Nanobody substitutions against a Saprospirales cytochrome c domain-containing protein

Target, a cytochrome c domain-containing protein from Saprospirales (possibly a single domain of it): MKWKTPILLISLLSLLIWISCRDDPYKQGRILYQNFCASCHMDDGSGLQGVMPPLANADYVAENQDRLACIIRYGMEGPVVVNDTTYNQQMAGIPQLTDFEVTNIINYINHSWGNDYGYMPYADVKAALEECKP

Starting nanobody, numbered sequentially rather than by an antibody scheme: EVQLVESGGGLVQPGGSLTLSCAASGSNVIFDIMAWYRQAPGKKRELVAGITSDLDPGYMDSVKGRFTISRDNAKNSVYLQMNSLRAEDTAVYYCAALLLPGEHIMYWGQGTLVTVSS

The predicted pose of the binder on its target:
Amino acid sequence: MKWKTPILLISLLSLLIWISCRDDPYKQGRILYQNFCASCHMDDGSGLQGVMPPLANADYVAENQDRLACIIRYGMEGPVVVNDTTYNQQMAGIPQLTDFEVTNIINYINHSWGNDYGYMPYADVKAALEECKP
Amino acid sequence: EVQLVESGGGLVQPGGSLTLSCAASGSNVIFDIMAWYRQAPGKKRELVAGITSDLDPGYMDSVKGRFTISRDNAKNSVYLQMNSLRAEDTAVYYCAALLLPGEHIMYWGQGTLVTVSS
Repeated sequence: MKWKTPILLISLLSLLIWISCRDDPYKQGRILYQNFCASCHMDDGSGLQGVMPPLANADYVAENQDRLACIIRYGMEGPVVVNDTTYNQQMAGIPQLTDFEVTNIINYINHSWGNDYGYMPYADVKAALEECKP
Repeated sequence: EVQLVESGGGLVQPGGSLTLSCAASGSNVIFDIMAWYRQAPGKKRELVAGITSDLDPGYMDSVKGRFTISRDNAKNSVYLQMNSLRAEDTAVYYCAALLLPGEHIMYWGQGTLVTVSS
């Protein structure tokens, strides 16, 4: 039992370290989302049908991944159809967000509320933001 | 400067009704969206209802069919008719307004308390 006990304790400690080191890789995106997005799109990404489009389970988000960075930075005009509902309101951009912050928000949206739209690389966001202008 | 002032809160019995009002002063701009939020003790502020400048309303699921949002663009005012009130509707209700494109500025009122209690 002498060295078997240390091996078991090391194994349990390693498992606890893995559990503790399993950070939410989207934590910074969630904080940014809560500060800049959630007042309209809701903490759960549901929005309000007909007024504020959903981001959770939203066909527009899934189909327009390449536009998300520009939309966040510079906003968008309507009309846009999301899950068969038309939204005509303009969304104001958030021009003070950095390329990194935009990337973090996108990846939080892409991996939250049942969304699984893949990872958006920083380089793709940076390239998109250099090409889009209001 | 823009100021939002809520009124109409109070104590009401379950099944009762209240009308909340909110007037925006300090700007002639018609806000793109006006909305009502609420915050119950110990809970996060949640969006209850919103209405566009084109008068298209939206509601959270738990208030659909019970609450009606409306606005008067000429008065820069928004209203929330609350019917069939439940204990779960007890909260401080906040008026909010969102400005035109190019500005991500959200204005908040100071809140009006609604208490639904027998």

Every structure and binding outcome here is predicted by computation, and none has been measured.

1. Q: What does Leu98Ile, in the binder's CDR3 loop, do to the starting design? A: Predicted binding is essentially unchanged. Leu98 grazes target Cys40, whereas isoleucine grazes target Met52. Trading one marginal hydrophobic contact for another probably matters little, and the starting sequence remains the best design so far.

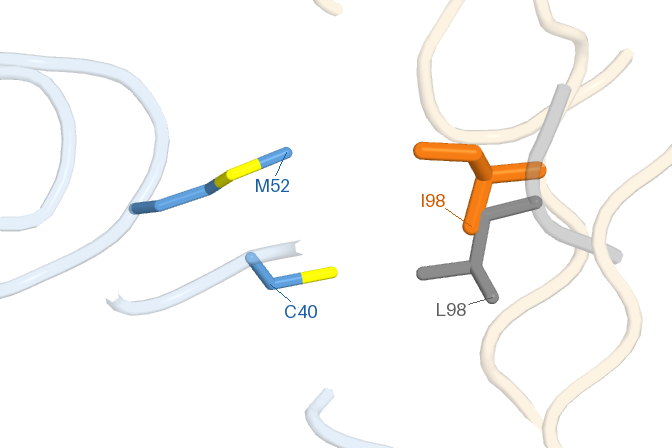
Leu98Ile, with the old side chain in gray, the new one in orange, and target Cys40 and Met52 in blue. Throughout, dashed lines are the polar contacts of just the one model drawn; the text counts only contacts that most of the models share.

2. Q: How does the starting design fare with Ile51Pro in CDR2 and His104Asn in CDR3? A: It becomes a far poorer predicted binder, and neither substitution is kept. Ile51 has no consistent target contact, while His104 rests against target Ile94. The variant cannot be placed reliably on the target. Proline may distort the backbone supporting CDR2, but its effect cannot be separated from that of asparagine.

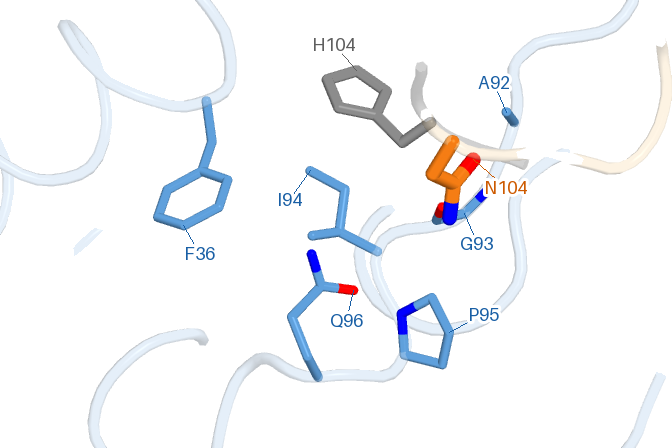
His104Asn, overlaid on the earlier design's pose, with target Phe36 and Ala92 through Gln96.

3. Q: What about Ile33Met in CDR1 together with Gly58Arg in CDR2? A: The pair is expected to hurt greatly, so the starting design stays. Ile33 lies against the hydrophobic target residues Val51 and Met52, and Gly58 skims target Leu48, Gln49 and Val51. No dependable complex emerges for the variant. Arginine could crowd that target loop, methionine could fit less snugly, or both.

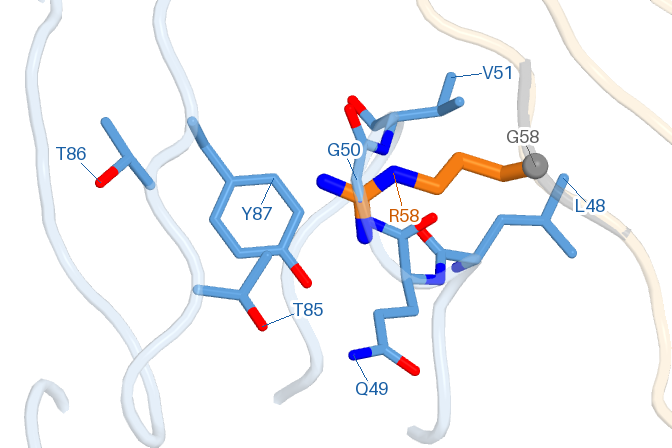
Gly58Arg, overlaid on the earlier design's pose, with target Leu48 through Val51 and Thr85 through Tyr87.

4. Q: What follows from Glu103Trp in CDR3? A: Predicted binding stays about level, and the substitution is not adopted. Glutamate and tryptophan each make only slight contact with target Ala92, so the large ring seems to find no extra surface to cover.

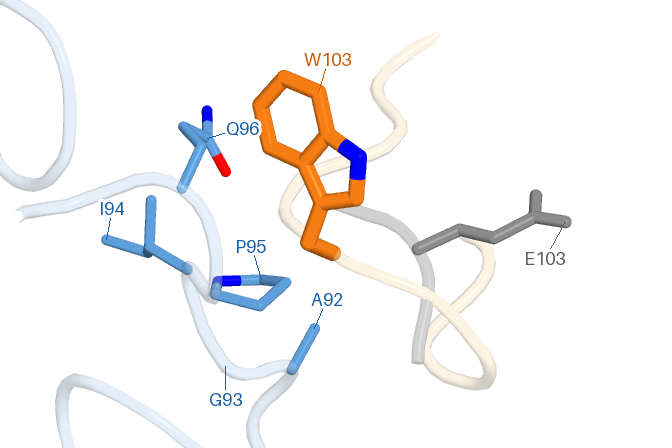
Glu103Trp beside target Ala92 through Gln96.

5. Q: How does Pro101Ala, also in CDR3, compare with the starting design? A: Predicted binding is improved, making this the best design so far. Pro101 sits against target Gln90, which alanine only brushes, but neighboring binder Leu100 gains a hydrogen bond from its backbone to that of target Ala92. Removing proline's rigid ring may let the loop align with the target's main chain, repaying the reduced side-chain contact.

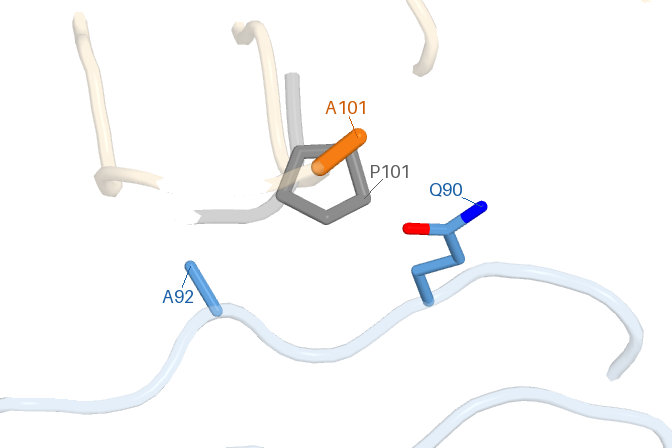
Pro101Ala with target Gln90 and Ala92.

6. Q: With Ala101 in place, what is the effect of Met106Ile in CDR3? A: It is expected to help, and it joins Ala101 in the best design so far. Methionine presses against target Ser39, while isoleucine scarcely reaches it. The contacts do not explain the gain.

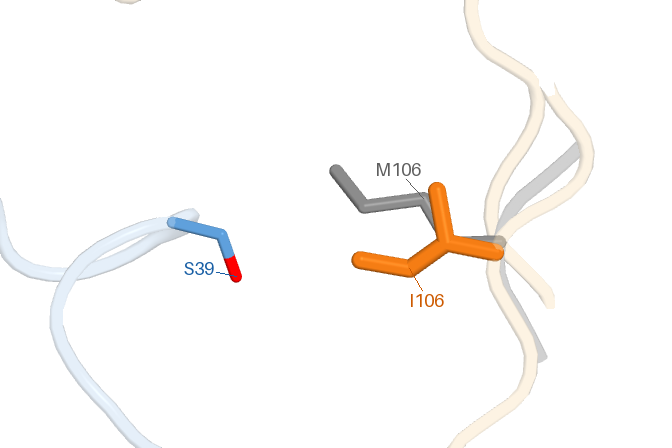
Met106Ile next to target Ser39.

7. Q: What happens when the best design so far takes Ile33His in CDR1? A: Predicted binding is sharply reduced, and Ile33 stays. In this background isoleucine nestles against target Val51, Met52 and Gln89, while the histidine variant has no trustworthy bound arrangement. A flat, polar ring is probably a poor match for this largely hydrophobic patch.

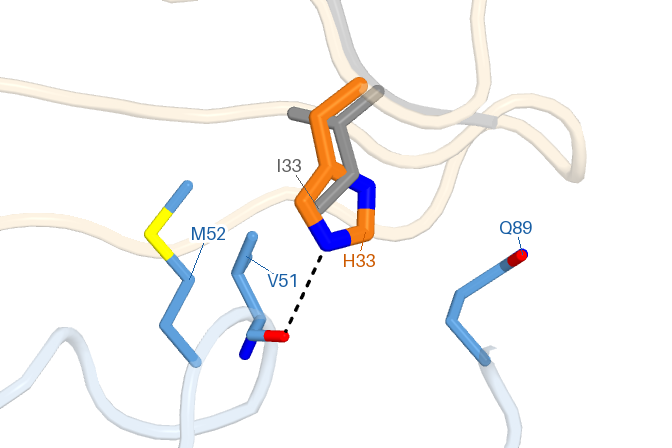
Ile33His with target Val51, Met52 and Gln89.

8. Q: How does Gly58Leu in CDR2 fare? A: The result is a much poorer predicted binder and is set aside. Glycine lies just within reach of target Leu48, Gln49 and Val51, and with leucine the binder's placement becomes uncertain. Although some of those neighbors are hydrophobic, there may be no room for a side chain among them.

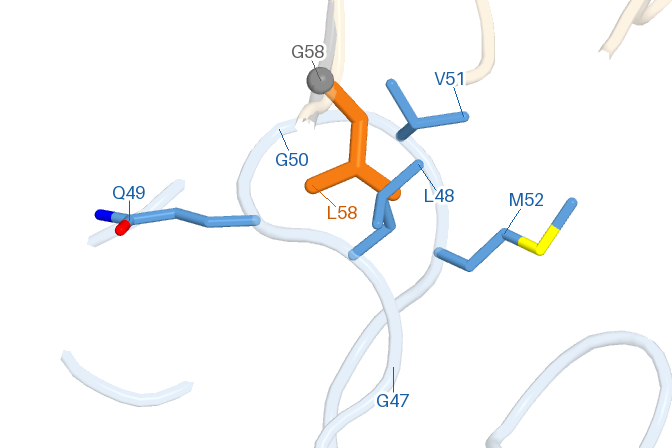
Gly58Leu, overlaid on the earlier design's pose, with target Gly47 through Met52.

9. Q: And Gly58Ser, at the same binder position? A: This too is expected to hurt badly, so glycine is retained. Its light contact with the target loop gives way to a complex that cannot be modelled with confidence. Since even small serine is costly, the position may need glycine's close approach or its unusual backbone freedom, either of which also fits the leucine and arginine designs.

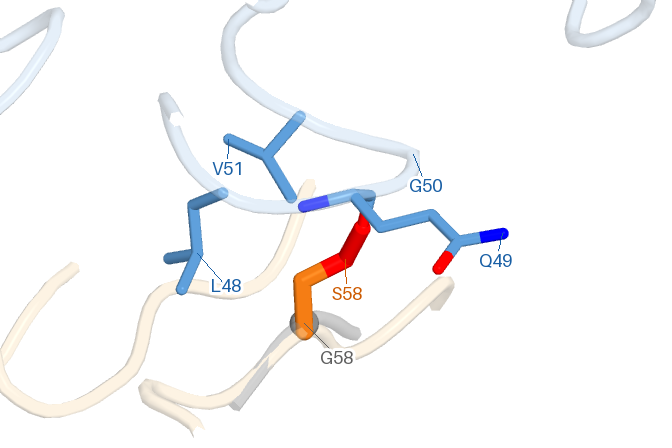
Gly58Ser with target Leu48, Gln49, Gly50 and Val51.

10. Q: What comes of pairing Ile33Ser in CDR1 with Tyr59Trp in CDR2? A: Predicted binding falls steeply, and both are dropped. Beforehand, Ile33 meets target Val51, Met52 and Gln89, and Tyr59 grazes target Leu48. Afterward, no reliable binding position is found. Losing isoleucine's hydrophobic bulk is a plausible cause, though tryptophan may contribute.

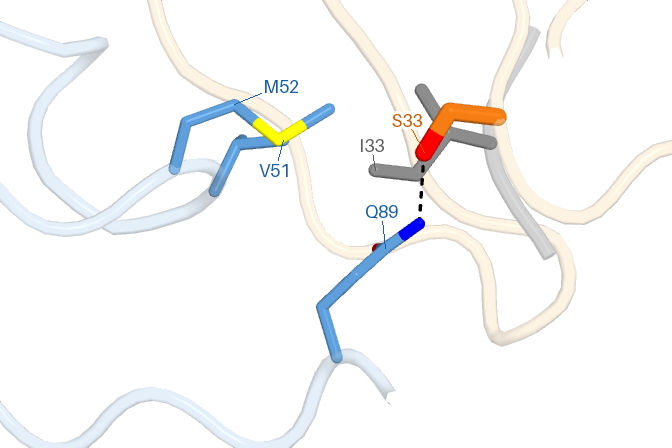
Ile33Ser with target Val51, Met52 and Gln89.

11. Q: What do Asp56Thr in CDR2 and His104Leu in CDR3 do together? A: They give a far better predicted binder, and both enter the best design so far. Asp56 only skims target Val51, whereas threonine settles against target Gly50. Leu104 rests on target Ala92, as histidine does in this background. Nearby, binder Leu100 gains contact with target Gln90, binder Glu103 meets target Pro95, and binder Gly102 forms a main-chain hydrogen bond with target Gly93, while binder Ile33 loses target Gln89. CDR3 appears to seat more closely, but neither substitution can be credited alone.

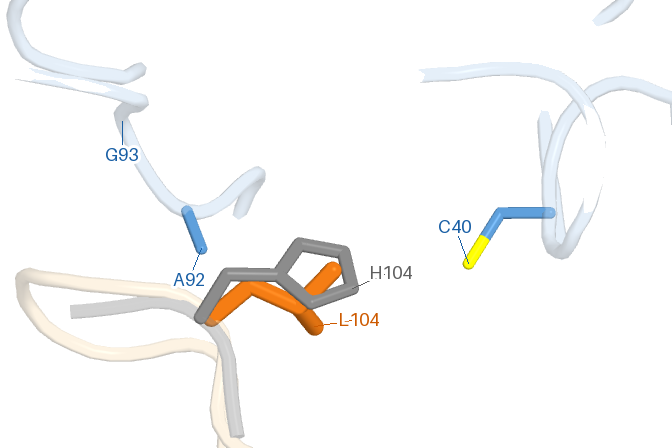
His104Leu with target Cys40, Ala92 and Gly93.

12. Q: How does this design respond to Ile33Thr in CDR1? A: Predicted binding is greatly reduced, so isoleucine is kept. Threonine hydrogen-bonds to target Gln89 instead of covering Val51 and Met52. Binder Leu47 also loses target Met52, and the backbone bonds from binder Leu100 and Gly102 to target Ala92 and Gly93 disappear. A new polar contact apparently cannot replace a hydrophobic anchor that helps position the rest of the interface.

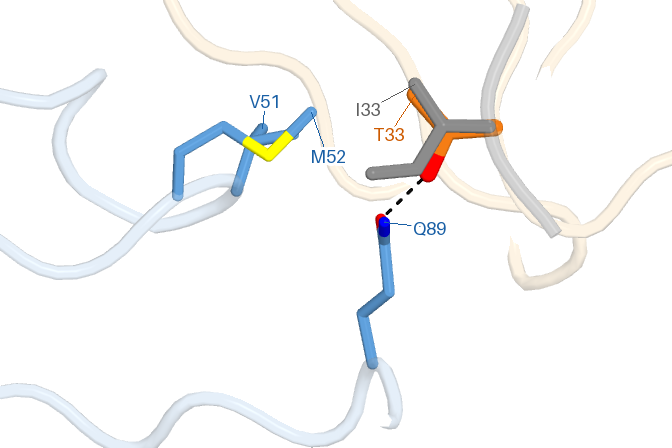
Ile33Thr with target Val51, Met52 and Gln89.

13. Q: Where do Tyr59Trp in CDR2 and Leu104Pro in CDR3 leave the binder? A: Together they are expected to hurt severely, and neither is carried forward. Position 59 still brushes target Leu48 and position 104 still lies against target Ala92, so the contacts leave the loss unexplained. Proline may strain CDR3, or tryptophan, also present in design 10, may be poorly accommodated.

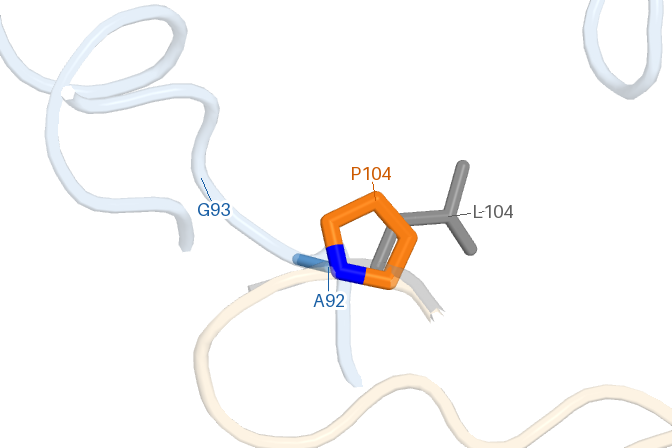
Leu104Pro with target Ala92 and Gly93.

14. Q: What is the effect of Glu103Phe in CDR3? A: There is little change in predicted binding, and Glu103 remains. Glutamate leans on target Pro95, while phenylalanine makes glancing contact with target Ala92, Gly93 and Pro95. Together with the tryptophan design, this suggests that neither a negative charge nor an aromatic ring matters much here.

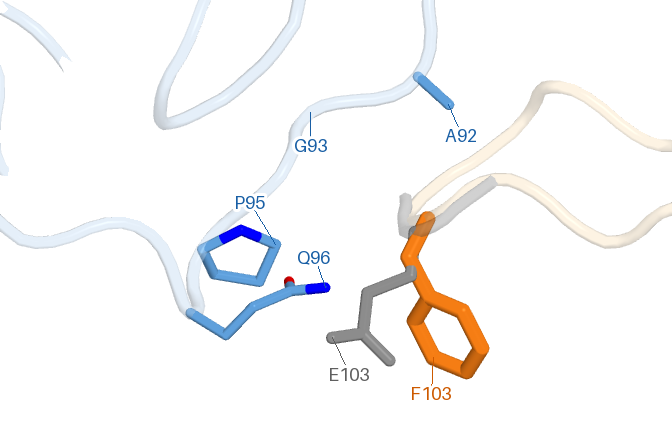
Glu103Phe with target Ala92, Gly93, Pro95 and Gln96.

15. Q: How do Leu98Ala and Leu100His, both in CDR3, fare as a pair? A: They make a far poorer predicted binder, and both leucines stay. Alanine gives up Leu98's light contacts with target Cys40 and Met52. His100 lies against target Gln90 and Ala92 but lacks Leu100's backbone bond to Ala92. Binder Gly102 also loses its bond to target Gly93, and binder Glu103 its contact with target Pro95. Either substitution may shift the loop, since side chains can govern where backbone bonds form.

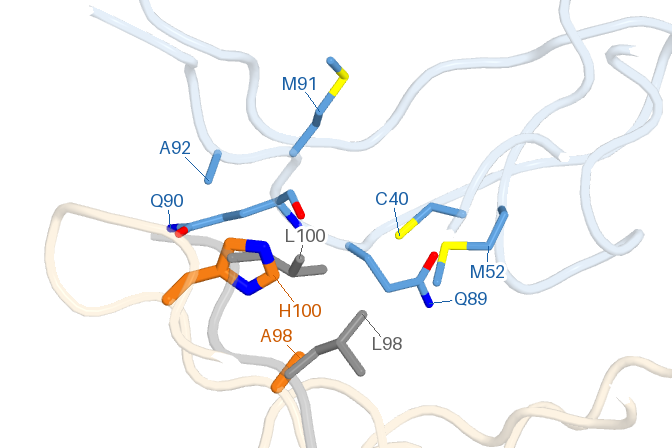
Leu98Ala and Leu100His with target Cys40, Met52 and Gln89 through Ala92.

16. Q: What does Thr56Ile in CDR2 change? A: Predicted binding is about the same, so Thr56 is kept. Both side chains sit against target Gly50. Their shared branched shape may be enough for this contact, with threonine's hydroxyl adding little.

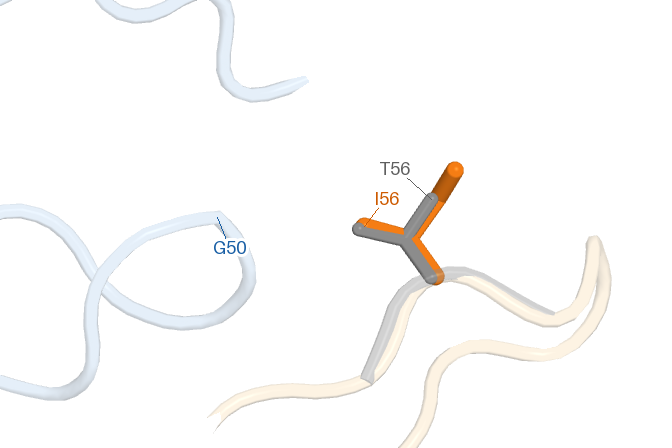
Thr56Ile beside target Gly50.

Design 11 is the best overall, a far better predicted binder than the start, with a confidently modelled interface. It carries Asp56Thr, Pro101Ala, His104Leu and Met106Ile: EVQLVESGGGLVQPGGSLTLSCAASGSNVIFDIMAWYRQAPGKKRELVAGITSDLTPGYMDSVKGRFTISRDNAKNSVYLQMNSLRAEDTAVYYCAALLLAGELIIYWGQGTLVTVSS

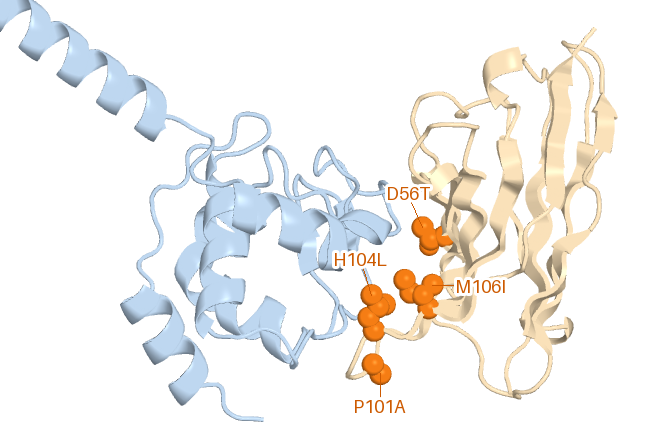
The whole final complex, with the target in pale blue, the binder in pale orange, and side chains that differ from the start as orange spheres.

The predictions favor a binder that covers the target's Leu48 to Met52 loop with closely fitting, mostly hydrophobic side chains. Isoleucine is preferred at binder position 33, against target Val51 and Met52, and glycine at 58, while threonine and isoleucine serve about equally at 56. Other binder residues support the modelled interface, though none is varied here: framework Leu47 meets target Met42, Leu48 and Met52, framework Tyr37 hydrogen-bonds to the backbone of target Ser39, and Thr52 contacts target Val51 and Gln89.

Along the target's Gln90 to Pro95 stretch, the predictions favor backbone pairing, from binder Leu100 and Gly102 to target Ala92 and Gly93. In the binder, alanine is preferred to proline at 101 and isoleucine to methionine at 106. Leucines at 100 and 104 are supported only by paired substitutions. Position 98 accepts leucine or isoleucine, and aromatic rings at 103 bring no clear gain. The clearest things to avoid are polar residues at 33 and added side chains at 58. Proline at 51 or 104, tryptophan at 59, alanine at 98 and histidine at 100 also warrant caution, though none is tested alone.